The site on this tRNA adenosine deaminase-associated protein from Micromonosporaceae poses a problem of mixed chemistry. A short loop with exposed backbone runs between helices that carry both hydrophobic and charged side chains, so a binder has to cover nonpolar surface while compensating the polar groups it takes out of water. The binder here is a nanobody of 112 residues. Every structure and binding verdict that follows comes from computation rather than experiment.

Target sequence: MSYFAAAVVRDAGGWTAAEVNLRGVTDVDEVADRLRDVEPDADLSLLFVEADDAYLVILRLDEGEDLRVFGSDSAYAEESRLGALLVGDLKGSVTGFDDTEEPRPGTGTADDDSEQPAVDPEADPVGDADILADLGIPAQRLLRLCAHEGMLPADVTSEVCQVLGCADEVEELRGI

Starting nanobody: EVQLVESGGGLVQAGGSLRLSCVASGITISNDGLAWYRQPPGNERDWVATIDGGDTYYADSVKGRFTVSRDNAKNTLYLQMNSLEPEDTATYYCWDYDNKIWGQGTLVTVSS

The predicted pose of the binder on its target:
Amino acid sequence: MSYFAAAVVRDAGGWTAAEVNLRGVTDVDEVADRLRDVEPDADLSLLFVEADDAYLVILRLDEGEDLRVFGSDSAYAEESRLGALLVGDLKGSVTGFDDTEEPRPGTGTADDDSEQPAVDPEADPVGDADILADLGIPAQRLLRLCAHEGMLPADVTSEVCQVLGCADEVEELRGI
Amino acid sequence: EVQLVESGGGLVQAGGSLRLSCVASGITISNDGLAWYRQPPGNERDWVATIDGGDTYYADSVKGRFTVSRDNAKNTLYLQMNSLEPEDTATYYCWDYDNKIWGQGTLVTVSS
């Protein structure tokens, strides 16, 4: 199992970033505790977990509370203990994604109800796809970023952080 | 050179209206996801509105008052702002998701 976990947290002074050690966690609440501990007074805390150049999990706390989780692909739960811990209870569910046409008898059943061809049908996203919607990344765009051929988890994190204004802080954690 | 340039900001009374423009040069934005963000004085940048494909999305604080649109012939993104409130005071930026570039910003000041 190989992963990189970066927190970006916002307070009155702006964004700061920190690498988070997830070694030894036994459930998602412990992950939330470690995220909260990065800056207990943050009004917004995000954790990006990038695994095996294949999987992205985003965790979010608002004012240290109300944990929300999004996973780019439920397959991560079957490939690692950390994956099972983070997204295992989320399998088979994507919440908040509602900007495509509703399933109706007149729509094609071979495709998802998306009119855009960018969604990779092999990806199985789980959790809260609206996790970044109020930050300017609607669920439909987040899903397309995660499903885009050739996009690594780190590329998705970078694009999200460019929109948020904290990309430089995260790149410094990677040692660039 | 690729750039986005905002204009249309200024001083306006509460309850008034402004239309912001964001003109792209060096790229064609007709098929891009585009957004408006704003940065209130002393605060972080906040999302305002997005146009992506045929869909528009709005922050709750501006729904019903602001409208995002684009004019492909003019390579321009617009933000129509109605019923302005002092809390709308900010520097407004346009963002192109696909080219990953920000504009320079235009200041809107709403006086009470």
């Amino acid at each position: 199992m190989s992963y990189f976990a970066a927190a970006v947290v916002r307070d009155a002074g702006g964004w700061t970033a920190a690498e988070v050690n997830l070694r030894g966690v036994t459930d998602v609440d412990e992950v939330a505790d470690r995220l909260r501990d990065v800056e207990p007074d943050a009004d917004l805390s995000l954790l990006f977990v990038e695994a095996d150049d294949a999987y992205l999990v985003i965790l979010r706390l608002d004012e240290g509370e109300d944990l929300r989780v999004f996973g780019s692909d439920s397959a991560y739960a079957e490939e690692s203990r950390l994956g099972a811990l983070l997204v295992g209870d989320l399998k088979g569910s994507v919440t908040g994604f509602d900007d495509t046409e509703e399933p109706r008898p007149g729509t094609g059943t071979a495709d998802d109800d998306s009119e855009q061809p960018a969604v990779d049908p092999e990806a199985d996203p789980v959790g809260d796809a609206d996790i970044l919607a109020d930050l300017g990344i609607p669920a439909q765009r987040l899903l397309r970023l995660c499903a885009h051929e050739g996009m690594l988890p780190a590329d998705v994190t970078s694009e999200v952080c460019q929109v948020l204004g904290c990309a430089d802080e995260v790149e410094e954690l990677r040692g660039i | 050179e690729v750039q986005l340039v905002e204009s249309g900001g200024g001083l306006v009374q509460a309850g008034g209206s402004l239309r912001l423009s964001c003109v792209a040069s060096g790229i064609t934005i007709s098929n891009d996801g585009l957004a408006w963000y704003r940065q209130p004085p002393g605060n972080e940048r906040d999302w305002v509105a997005t146009i992506d494909g045929g869909d528009t999305y709005y922050a709750d604080s501006v729904k019903g008052r602001f409208t995002v649109s684009r004019d492909n012939a003019k390579n321009t993104l617009y933000l129509q702002m109605n019923s302005l409130e002092p809390e709308d005071t900010a520097t407004y930026y346009c963002w192109d998701y696909d080219n990953k570039i920000w504009g320079q910003g235009t200041l809107v000041t709403v006086s009470s």

Numbering runs sequentially along each chain, not by an antibody scheme. In the starting model, the nanobody's framework residues Y37 and W47 meet the target around L135, while its W95, Y97 and W102 gather on target V163. Binder D52 pairs with target R141 and R144, binder D98 with R141, and binder K100 with target E159.

The first candidate changes D to E at position 98, in CDR3, and predicted affinity improves over the starting design. Both acids form a salt bridge with target R141, and binder W102 loses its contact with target V163. The extra methylene may let the carboxylate reach the arginine more comfortably in this setting, although the contacts alone do not explain the gain. E98 is carried forward.

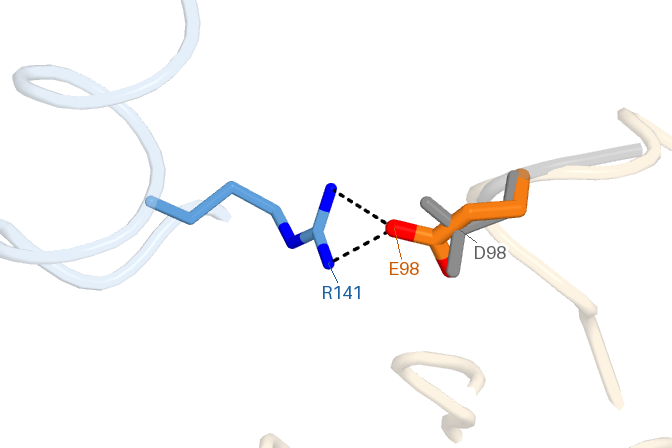
D to E at position 98 beside target R141, with the old side chain in gray, the new one in orange and the target in blue. Throughout, dashed lines are the polar contacts of just the one model drawn; the text counts only contacts that most of the models share.

The next mutation is Y to F at position 97, also in CDR3, and the computed verdict is that it stabilizes binding. The tyrosine hydrogen-bonds to the backbone of target G136 and rests against R141 and V163. Phenylalanine gives up that bond, keeps the packing and adds target I137. Meanwhile binder T50 picks up a hydrogen bond to the G136 backbone, and W102 returns to V163. The hydroxyl is probably dispensable because the loop finds another partner. F97 joins the running best.

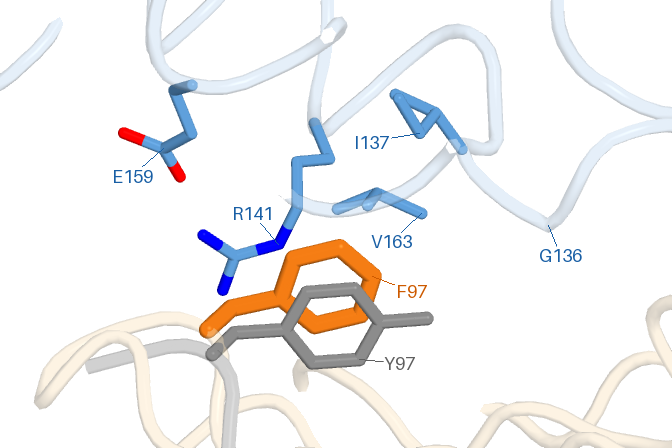
Y to F at position 97, with target G136, I137, R141, E159 and V163.

G to D at position 33, in CDR1, seems to hurt predicted binding badly. The glycine only grazes target R141, whereas the aspartate forms salt bridges with R141 and R144. However, binder D52 loses its bridge to R141, and F97 comes away from target I137. One reading is that D33 and D52 crowd like charges together and compete for the same arginines. The mutation is set aside.

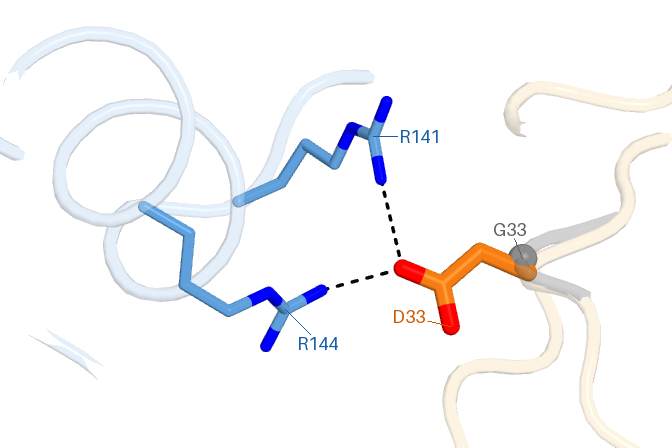
G to D at position 33, with target R141 and R144.

E to W at position 98 is predicted to make a much looser binder than the running best. The salt bridge to target R141 disappears, and the indole makes only glancing contact with R141 and H148. A large ring apparently finds too little to pack against here to repay the lost charge pair, and E98 stays.

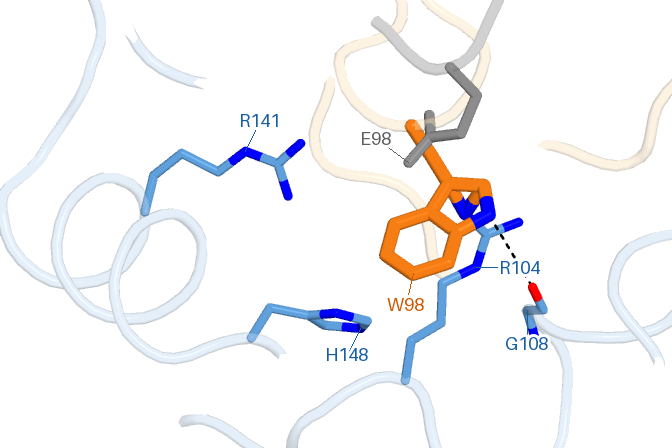
E to W at position 98, with target R104, G108, R141 and H148.

A candidate combining G to I at position 33, D to Q at position 55 in CDR2, and F to T at position 97 is a far weaker predicted hit than the running best. Beforehand, G33 and D55 merely brush target R141 and Q140 respectively, while F97 lies against I137, R141 and V163. The variant cannot be placed reliably on the target, so its contacts are unknown. Losing the ring is a plausible cause, but the mutations cannot be separated, and none is kept.

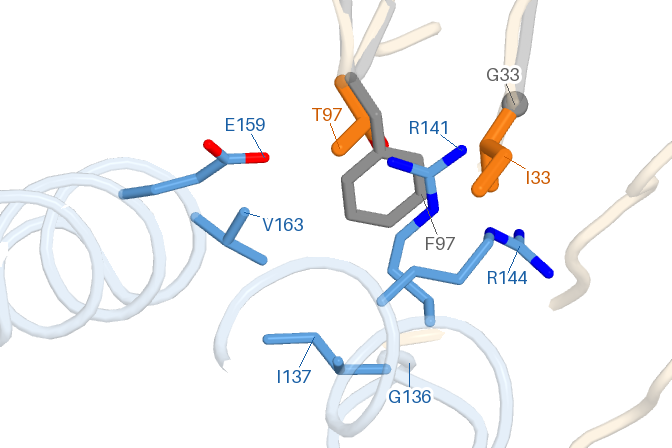
F to T at position 97 and G to I at position 33, laid onto the earlier design's pose near target I137, R141, R144 and V163.

With G to M at position 33, D to E at position 52 in CDR2, and F to Y at position 97, modelled affinity falls far below the running best. M33 packs against target P138 and R141. E52 keeps the bridge to R144 and gains a hydrogen bond to target Q140, but no longer pairs with R141. Binder Y57 also bonds to Q140. Y97 recovers the target's G136 backbone and leaves I137, while binder T50 loses its hold on G136 and P138. The new contacts seem not to make up for those displaced, and the running best stands.

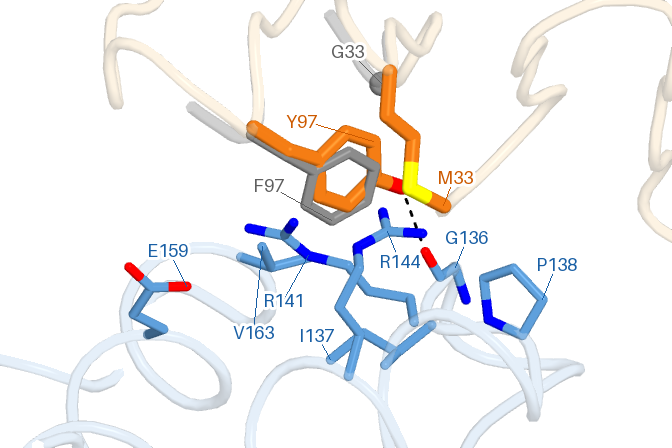
F to Y at position 97 and G to M at position 33, with target G136, I137, P138, R141 and V163.

D to I at position 52, made alone, is computed to be strongly destabilizing for binding. The aspartate bridges target R141 and R144, and with isoleucine no trustworthy binding geometry emerges. The likely trouble is that this part of the binder is left with no acid to answer those arginines. The candidate is dropped.

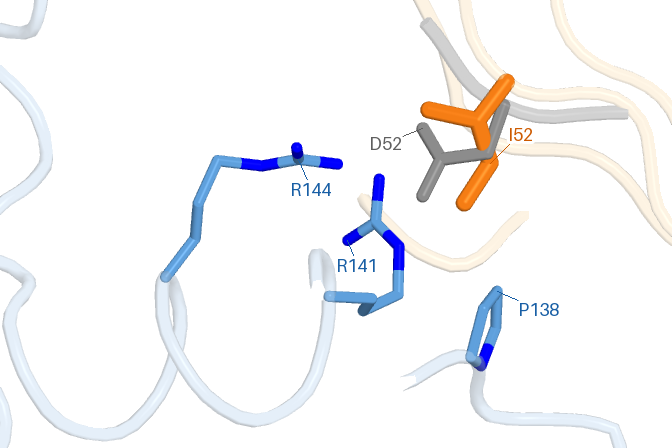
D to I at position 52, laid onto the earlier design's pose beside target P138, R141 and R144.

K to R at position 100, in CDR3, looks binding-neutral in the prediction. Either base forms a salt bridge with target E159, so the chemistry is conserved. Binder W95 gains packing against target Q162 without any clear benefit, and the running best keeps its lysine.

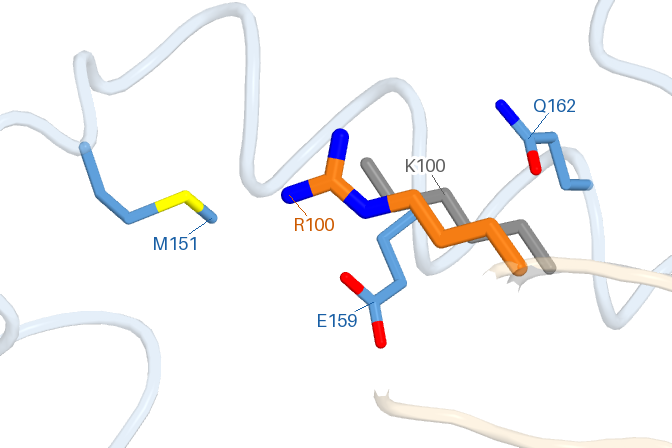
K to R at position 100, with target M151, E159 and Q162.

K to Y at position 100 is expected to loosen binding. The tyrosine lies against target E159 and hydrogen-bonds to it, but the salt bridge is gone. Since lysine and arginine perform alike, positive charge is probably what suits this spot. K100 stays.

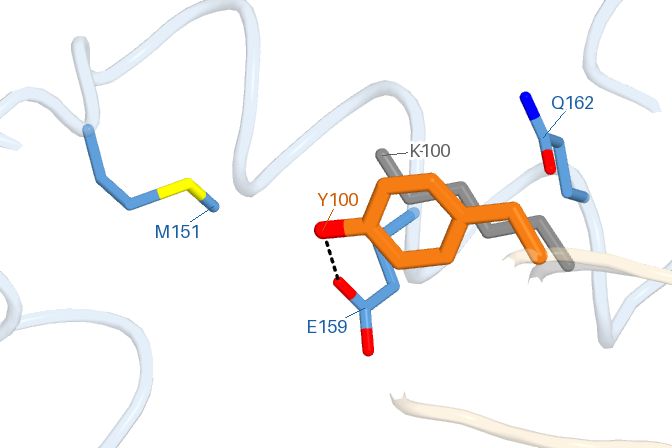
K to Y at position 100, with target M151, E159 and Q162.

The binder with Y to L at position 57, in CDR2, comes out as a much weaker computed hit. Both side chains pack against target P138, and the contact that disappears is elsewhere, between binder F97 and target I137. Aromatic faces sit well on proline rings, so leucine may seat the loop less well, though the contacts hardly account for so large a drop. Y57 is retained.

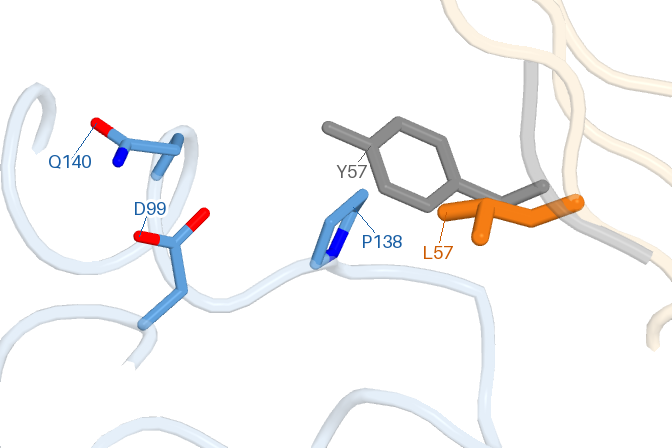
Y to L at position 57, with target D99, P138 and Q140.

After I to F at position 29, in CDR1, predicted affinity stays about level with the running best. Neither side chain makes a persistent contact with the target, which presumably explains the indifference. The mutation is not carried forward.

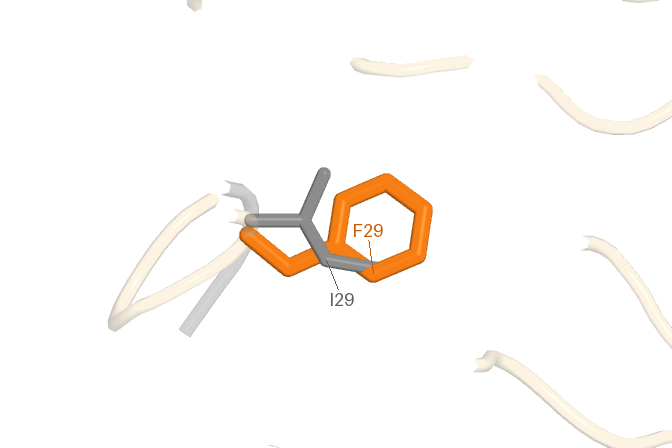
I to F at position 29, with no target residue close enough to be drawn.

Another candidate makes G to R at position 33, W to Y at position 95 in CDR3, and F to V at position 97. The predicted verdict is a large destabilization of the complex. W95 and F97 both cover target V163 in the running best, whereas the variant has no dependable placement. Shrinking both side chains could uncover that patch, and an arginine at 33 could repel target R141, but no single mutation can be blamed. All are discarded.

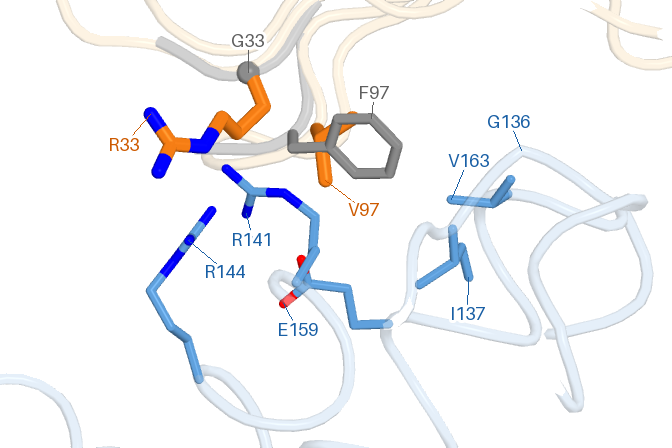
F to V at position 97 and G to R at position 33, laid onto the earlier design's pose near target I137, R141, R144 and V163.

E to N at position 98 appears to hurt binding in the model. Asparagine still reaches target R141, but through a neutral hydrogen bond in place of a salt bridge. Together with the tryptophan result, this suggests that a polar contact recovers only part of what an acid provides. The running best is unchanged.

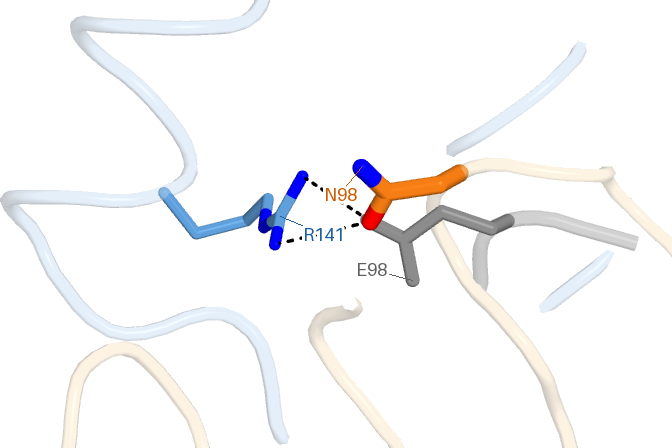
E to N at position 98, with target R141.

F to E at position 97 makes for a far looser predicted binder. The ring's packing against target I137, R141 and V163 gives way to a complex too uncertain to read. Although R141 is close by, a carboxylate here would face nonpolar side chains and sit near target E159, which probably outweighs any attraction. F97 stays.

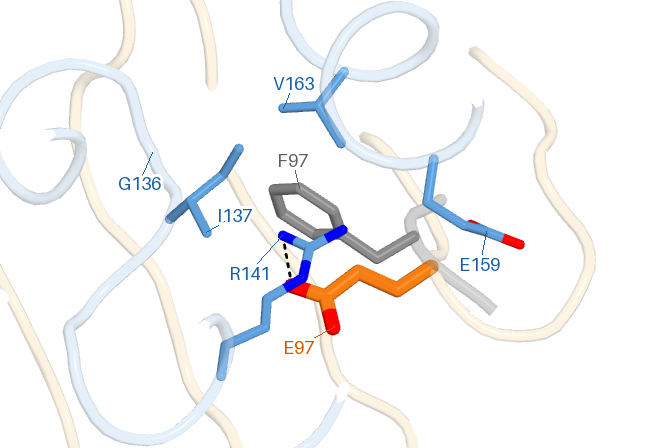
F to E at position 97, with target G136, I137, R141, E159 and V163.

A binder with G to D at position 33, D to I at position 52 and E to D at position 98 is a stronger predicted hit than the running best. D33 packs against target R141 and forms salt bridges with R141 and R144, taking over the former role of D52. I52 lies on target P138 and Q140, and D98 keeps the bridge to R141. Elsewhere, binder Y57 gains a hydrogen bond to target Q140, W95 reaches target Q162 and F97 reaches target E159, while framework E44 leaves target G14.

G to D at 33 and D to I at 52 are each very costly alone, so they probably depend on one another: together they move the acid, where separately they duplicate or delete it. The share owed to position 98 is not isolated. This candidate becomes the running best.

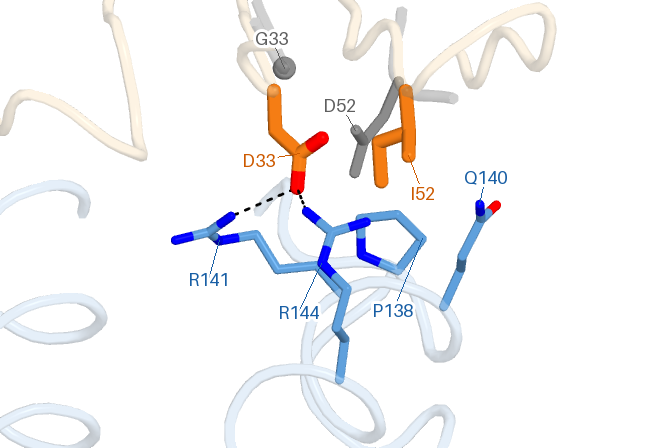
D to I at position 52 and G to D at position 33, with target P138, Q140, R141 and R144.

That design is the best overall, with a confidently modelled interface and predicted binding far better than at the start. Because position 98 has returned to aspartate, it differs from the starting nanobody only by D33, I52 and F97.

Final nanobody: EVQLVESGGGLVQAGGSLRLSCVASGITISNDDLAWYRQPPGNERDWVATIIGGDTYYADSVKGRFTVSRDNAKNTLYLQMNSLEPEDTATYYCWDFDNKIWGQGTLVTVSS

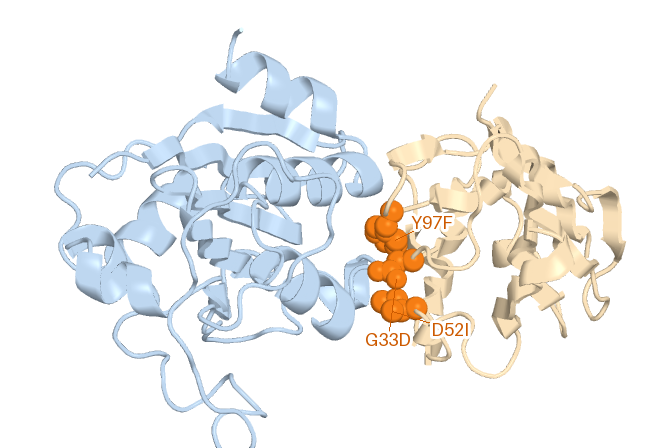
The whole final complex, with the target in pale blue, the binder in pale orange and the side chains that differ from the start as orange spheres.

The predictions favor a binder that meets target R141 and R144 with an acid at either position 33 or 52, the best arrangement seen being aspartate at 33 with isoleucine at 52 over target P138. They also favor an acid at binder position 98, where charge seems to matter more than length. A base at 100 is preferred to tyrosine opposite target E159, although that pair is not among the main contacts of the final model.

Around those charges, the models favor aromatic packing from the binder: F97 against target I137 and R141, Y57 on P138, W47 along D134 to G136, and Y37, W95 and W102 around V163. Binder Y37 and T50 supply hydrogen bonds to the target backbone at L135 and G136. The predictions argue against acids at both 33 and 52 or at neither, a neutral residue at 98, and giving up the ring at 57 or 97.